The target is the immunity protein Imm1 from Sphingomonas: MTGRSLEDCLQAIGQAIADVIDGDPDGAFLYAEVEPDMVYEALFLDRNGSVEYIDTSDVLSKALFDAWSASEPGKVWSTLSYAIVGSAFDASFQYPDEISDDEGPEDRRRRVLKARYGDKPIKYPPPPSDAMEV

The starting nanobody, numbered sequentially like the target, is: QVQLVESGGGLVQAEGSLRLSCLVSGDVSRIKAIGWYRQAPGKQREFVARISKFGRIAYADSVRGRFTISKDNSKKTLYLQMGSLQPEDTAVYYCRLRSIWEYWGQGTQVTVSS

Predicted structure:
Amino acid sequence: MTGRSLEDCLQAIGQAIADVIDGDPDGAFLYAEVEPDMVYEALFLDRNGSVEYIDTSDVLSKALFDAWSASEPGKVWSTLSYAIVGSAFDASFQYPDEISDDEGPEDRRRRVLKARYGDKPIKYPPPPSDAMEV
Amino acid sequence: QVQLVESGGGLVQAEGSLRLSCLVSGDVSRIKAIGWYRQAPGKQREFVARISKFGRIAYADSVRGRFTISKDNSKKTLYLQMGSLQPEDTAVYYCRLRSIWEYWGQGTQVTVSS
Repeated sequence: MTGRSLEDCLQAIGQAIADVIDGDPDGAFLYAEVEPDMVYEALFLDRNGSVEYIDTSDVLSKALFDAWSASEPGKVWSTLSYAIVGSAFDASFQYPDEISDDEGPEDRRRRVLKARYGDKPIKYPPPPSDAMEV
Repeated sequence: QVQLVESGGGLVQAEGSLRLSCLVSGDVSRIKAIGWYRQAPGKQREFVARISKFGRIAYADSVRGRFTISKDNSKKTLYLQMGSLQPEDTAVYYCRLRSIWEYWGQGTQVTVSS
């Protein structure tokens, strides 16, 4: 008995992303994975030829959980890729039968980011050198 | 760099209790979740319990009501209080921390005899 459709939840995600980004959110990309009772997300912003990891908020985390909860029984997703494109968004999902049991979540995220950003370095806090340890 | 060291495992009789500890050291900023997983011989690693950044606690159905996760920030230590232990709880228990990256401890063996 939720008061929200999936479409409303996806719009709320976009607003929560915009709220954590200083300036224009165009080029933001969120990758999220479902874990027991939690949606675990990472947010990235491609600006001026570089990609940066952006800290998220409780509001964004809640919006992601609401989107997962709004899914129809039997159609709950395992991952969400959410891109802000101009003033709109593109969202795509992977479902449990599309997830390899042999791949850990960090490796999966790395592959998704490689597919999106290619060889562009991603700047993580702390400095980018810490990103190479994983 | 984050390091996790588990302790407190051992041999215990069924219906017994045990408390696991996980000492966290290094740069612990941006922690999103910290918790416990376990792996029994021949099985995949499975979720046991987790505390999220915002204080939300989750348990696997198989341990809810018997296990309690907690932390002591001053000691930088995560705990798992395990009660009413059964042979099915026999496993290596791992501490896991999620921040930007994923970190695992070396594991501590818990063996529950019947």

All structures here are computed, and the binding outcomes are judged from those modelled interfaces rather than measured.

What does A58S, in the binder's CDR2, do? It is predicted to boost binding. Alanine only rests against the target's loop residue D37, while serine keeps that contact and adds a hydrogen bond. A small hydroxyl beside a carboxylate is a plausible source of the gain, although contacts also shift elsewhere, with CDR3 losing hydrogen bonds to the target's Y40. This mutant becomes the running best.

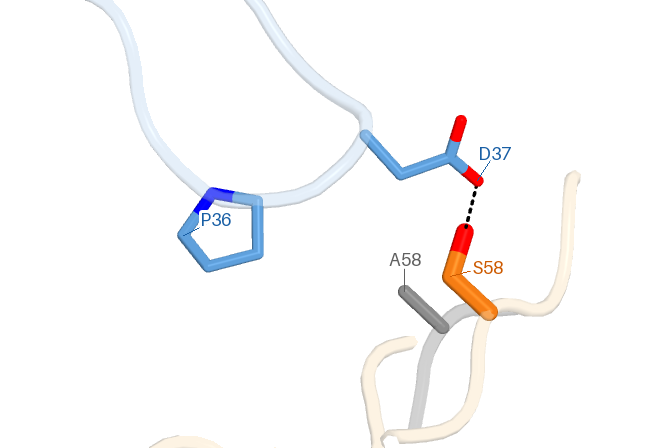
A58S beside the target's P36 and D37, with the old side chain in gray, the new one in orange and target residues in blue. Each close-up shows one of several predicted models, with close polar atoms joined by dashes; the discussion ignores those that don't recur across predictions.

How does the running best respond to R98L in CDR3? Predicted binding is greatly reduced. The arginine forms a salt bridge with the target's E35 and lies against Y40, both in strands. With leucine, the binder has no reliably modelled position. Losing the charge pair may be the cause, at least with the surrounding residues as they stand. The edit is set aside.

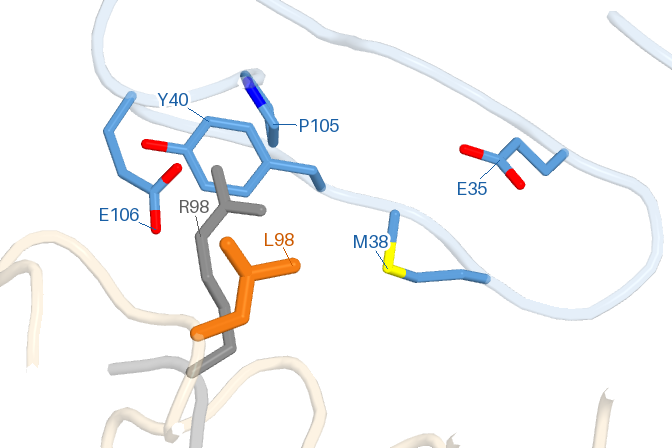
R98L with the target's E35, M38, Y40, P105 and E106.

What if CDR1 takes K32R, one positive residue for another? The predicted effect is strongly negative. Lysine lies along the target's Y40 and hydrogen bonds to Y53 and the backbone of E41. Arginine trades all of this for a salt bridge with E41, which suggests that fit against the strand matters more here than charge pairing. The running best is unchanged.

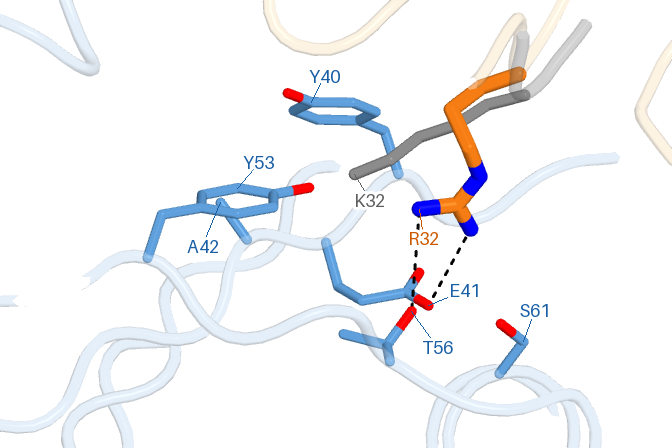
K32R among the target's Y40, E41, Y53 and T56.

What happens when S29H, K32F and R98L arrive together? The combination is expected to enhance affinity. In CDR1, S29 has no consistent partner, but histidine reaches the target's Y53 and P127 and hydrogen bonds to D55 and the backbone of P125. F32 covers the target's V39, Y40 and E41, while L98 settles against M38, Y40 and P105. The binder shifts as well, and its R30 swaps a salt bridge with the target's D55 for one with E41.

Leucine at 98, so costly alone, may now belong to a shared nonpolar patch with F32 around the target's Y40. No single edit can take the credit, and all three enter the running best.

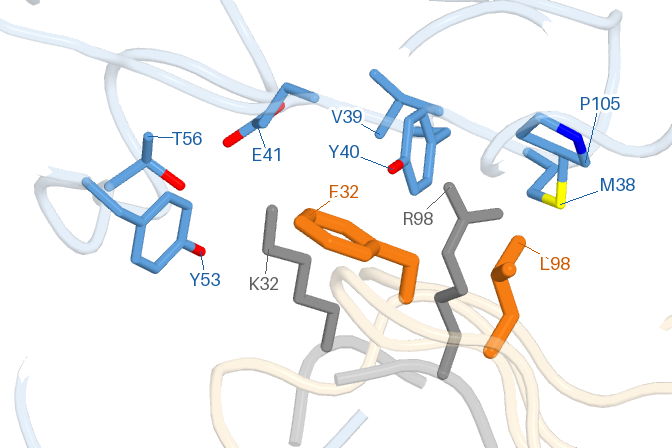
K32F and R98L around the target's M38, V39, Y40, E41 and P105.

Where do R30L, R56N and W101N lead? They are predicted to diminish binding sharply. The binder's R30 pairs with the target's E41 and D58 and hydrogen bonds to T56, S57 and S61, whereas leucine merely grazes D55. In CDR2, N56 gives up the arginine's contacts with the target's D37 and F65. In CDR3, N101 still meets the target's E106 but loses the tryptophan's contact with Y124. Stripping the polar network at 30 looks costly, but all three edits remove contacts, and none is kept.

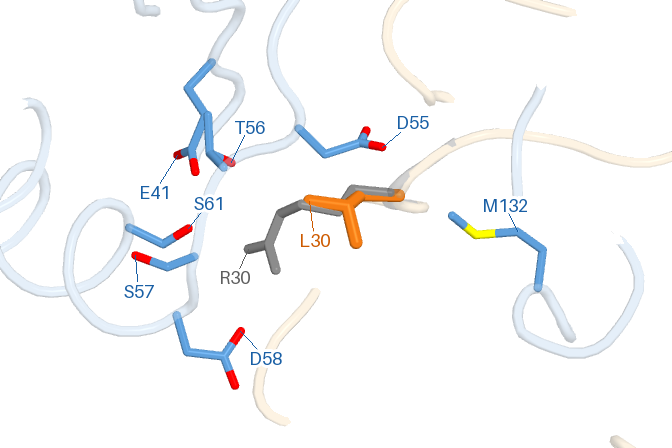
R30L near the target's E41, D55, T56, S57, D58 and S61.

How do F32R and R56Y fare as a pair? Predicted binding is reduced by a wide margin. Y56 preserves the contacts with the target's D37 and F65. R32, however, leaves the target's V39 and Y40 and forms a salt bridge with E41, while the binder's R30 loses its own bridge to that residue. The two arginines may compete for one carboxylate. Given the earlier K32R result, position 32 is the likelier cause, and the pair is dropped.

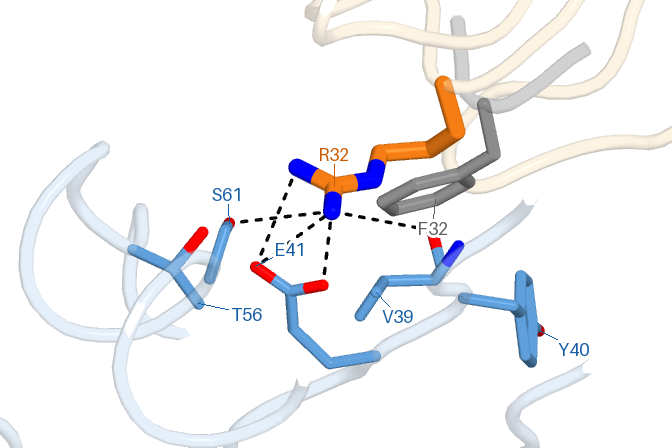
F32R with the target's V39, Y40, E41, T56 and S61.

Is F32I, another nonpolar choice, any different? Its predicted effect is also strongly negative. Isoleucine touches the target's M38 and Y40 but no longer covers V39 and E41, and the binder's I100 loses packing against the target's A42 and R109. Hydrophobicity alone seems insufficient, and the broad, flat ring probably matches this strand better. F32 stays.

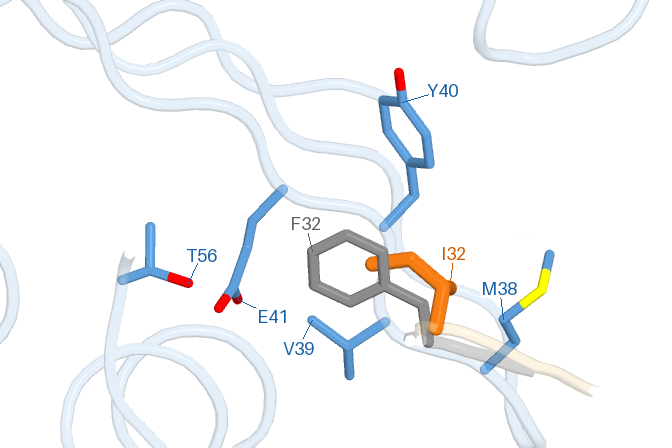
F32I beside the target's M38, V39, Y40 and E41.

What comes of I31Y in CDR1 with G55P in CDR2? This mutant is expected to reduce affinity. The binder's I31 nestles against M132 and V134 at the target's tail, a contact that tyrosine fails to maintain, perhaps because it is too bulky. Proline adds a contact with the target's D37 where glycine has none, but the neighbouring F54 loses the target's D58. Either edit could be responsible, and neither goes forward.

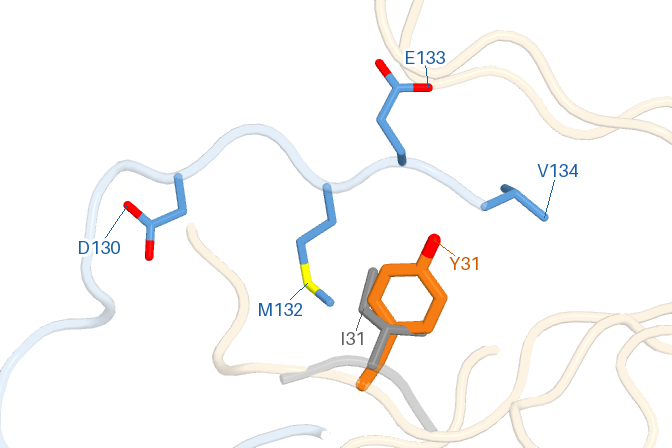
I31Y near the target's D130, M132, E133 and V134.

What about V28I, I100M and E102Y? Together they are predicted to diminish binding substantially. In CDR1, I28 loses the valine's faint contact with the target's P127 and P128. In CDR3, M100 retains the target's Y53 and Y124 but loses packing on A42 and R109 and a backbone hydrogen bond to Y40. Y102 gains packing on the target's Y40, P105 and E106, without the former backbone hydrogen bond to E106. Flexible methionine may seat the loop less well than branched isoleucine, though the edits cannot be separated. All are discarded.

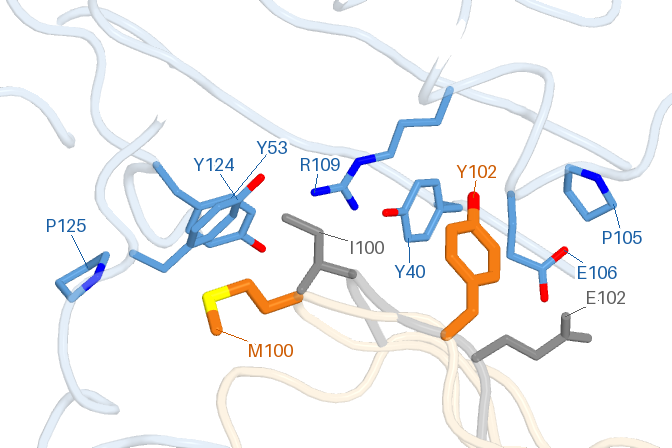
I100M and E102Y with the target's Y40, Y53, P105, E106, R109 and Y124.

Which way do H29Y and K53S move the design? Predicted binding is improved. Y29 keeps the histidine's contacts with the target's Y53, P127 and P125 backbone, and now rests on D55 instead of hydrogen bonding to it. In CDR2, K53 has a salt bridge with the target's D58 and touches V134. Serine gives these up, lying against the target's M38 and hydrogen bonding to the backbone of D37 and V39. The binder's S52 also gains a hydrogen bond to D37. A smaller residue may let CDR2 approach the strand more closely, but the gain belongs to the pair, and both join the running best.

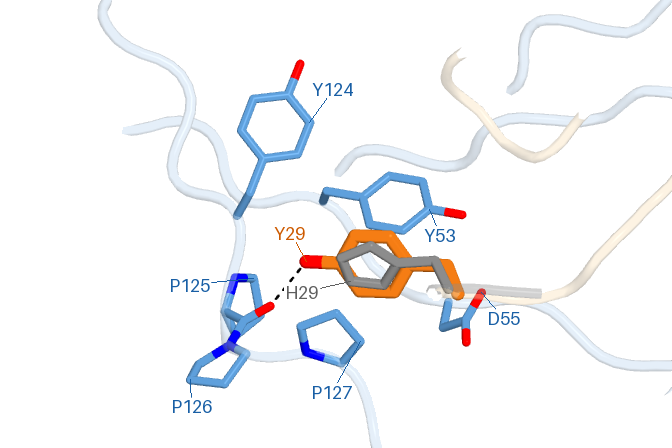
H29Y among the target's Y53, D55, P125 and P127.

What follows from I31L, a swap between isomers? The predicted effect is heavily negative. Isoleucine contacts the target's M132 and V134, while the leucine mutant yields no dependable binding arrangement. Alongside the tyrosine mutant, this hints that the exact shape at 31 matters, though the contacts do not explain so large a loss. I31 remains.

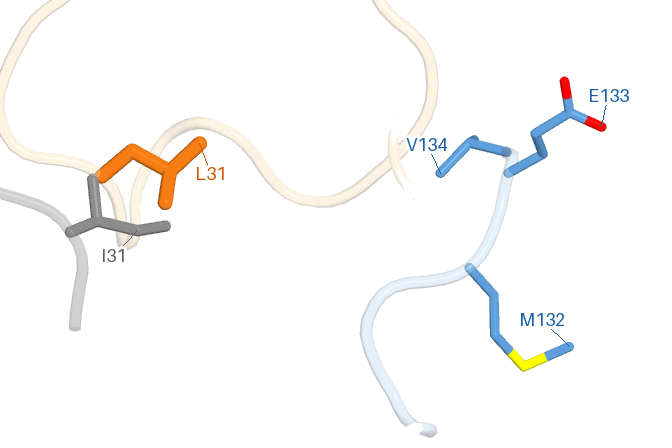
I31L beside the target's M132, E133 and V134.

How does CDR1 take R30I, F32V and A33T? The set is expected to reduce affinity greatly, and the model cannot place the binder with confidence. The edits remove the arginine that pairs with the target's E41 and D58, shrink the ring covering V39 to E41, and enlarge the alanine beside M38. Earlier losses involving 30 and 32 make those positions plausible causes, while A33T cannot be judged separately. The running best stands.

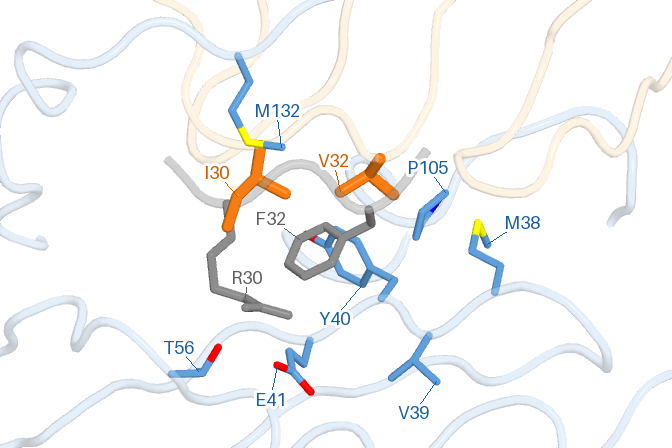
R30I and F32V with the target's M38, V39, Y40, E41 and T56.

What does the added hydroxyl of F54Y do in CDR2? It is predicted to diminish binding. Phenylalanine sits between the target's strand residue V39 and helix residues S61, K62 and F65. Tyrosine hydrogen bonds to the backbone of S61 and K62 but loses packing on V39 and S61, and the binder's S52 loses a hydrogen bond to the target's D37. The new bonds apparently fail to repay the poorer fit, so F54 is retained.

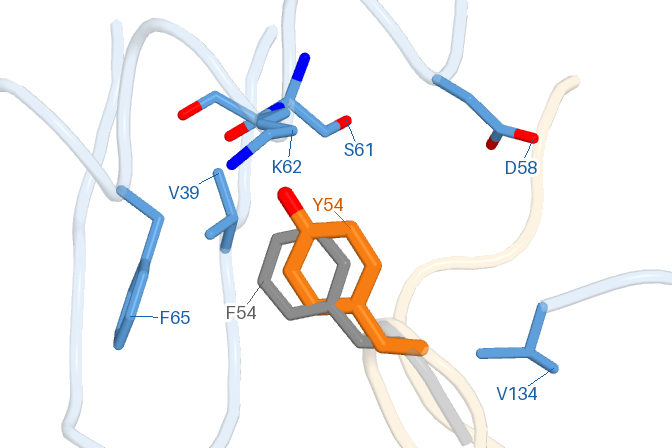
F54Y near the target's V39, S61, K62 and F65.

And if S52K is combined with F54L? Predicted binding is reduced. K52 replaces the serine's hydrogen bonds to the target's D37 with a salt bridge, while the binder's R50 loses its bridge to the target's E35. L54 touches only the target's F65, probably underfilling the space the ring occupies. The blame cannot be divided, and neither edit is adopted.

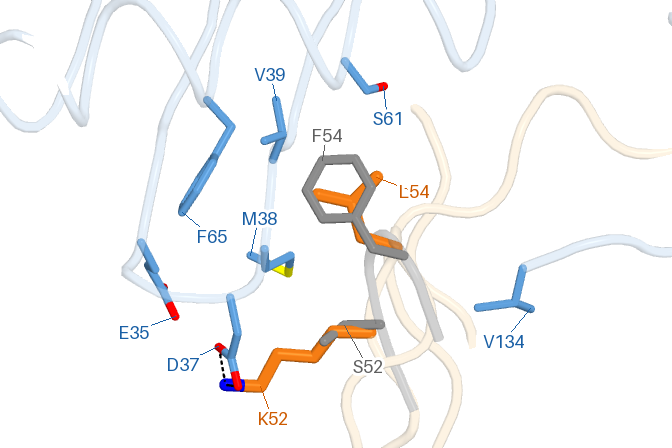
S52K and F54L with the target's E35, D37, M38, V39 and F65.

What is the result of Y29I with W101F? The predicted effect is large and negative, with no trustworthy placement of the binder. Y29 spans the target's Y53, D55 and P127 and hydrogen bonds to the backbone of P125, while W101 lies on E106 and Y124. Both replacements are smaller and lack a side-chain hydrogen-bond donor, so either could loosen the fit. Both are left out.

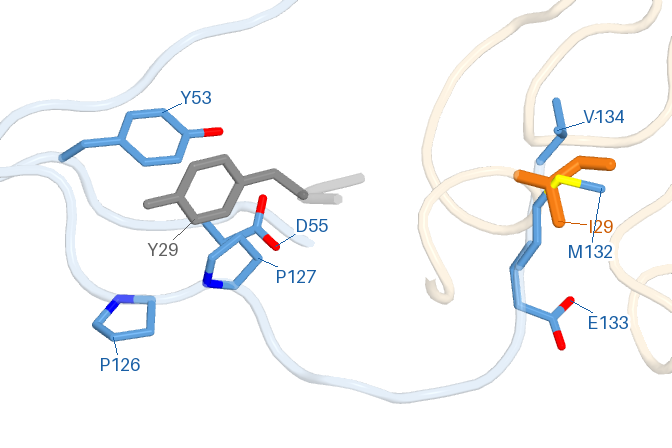
Y29I, laid onto the earlier design's pose, with the target's Y53, D55, P126 and P127.

The best design overall carries S29Y, K32F, K53S, A58S and R98L. It has a confidently modelled interface and is predicted to bind far better than the start.

Its sequence is: QVQLVESGGGLVQAEGSLRLSCLVSGDVYRIFAIGWYRQAPGKQREFVARISSFGRISYADSVRGRFTISKDNSKKTLYLQMGSLQPEDTAVYYCRLLSIWEYWGQGTQVTVSS

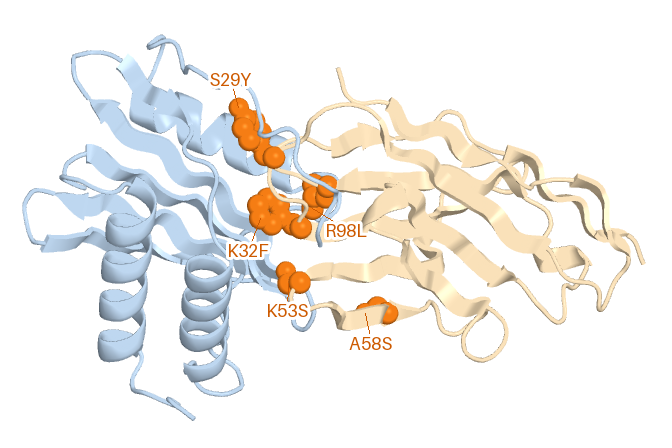
The final complex, with the target in pale blue, the binder in pale orange and the side chains that differ from the start as orange spheres.

For this target, the predictions favor nonpolar cover over the M38 to E41 strand, from phenylalanine at binder position 32 and, in its company, leucine at 98. They favor arginine at 30 for the target's E41 and D58, and serines at 52, 53 and 58 to hydrogen bond around D37. Shape appears important at the edges: a ring with a hydrogen-bond donor at 29 near the target's P125 and P127, isoleucine at 31 against M132 and V134, and phenylalanine at 54 between V39 and F65. The best design also keeps I100 and W101 against the target's Y124, though neither was changed alone.

The predictions argue against arginine or small branched residues at 32, nonpolar replacements at 30, and even conservative swaps at 31 and 54. They also caution against trading well-fitted packing for an extra salt bridge or hydrogen bond.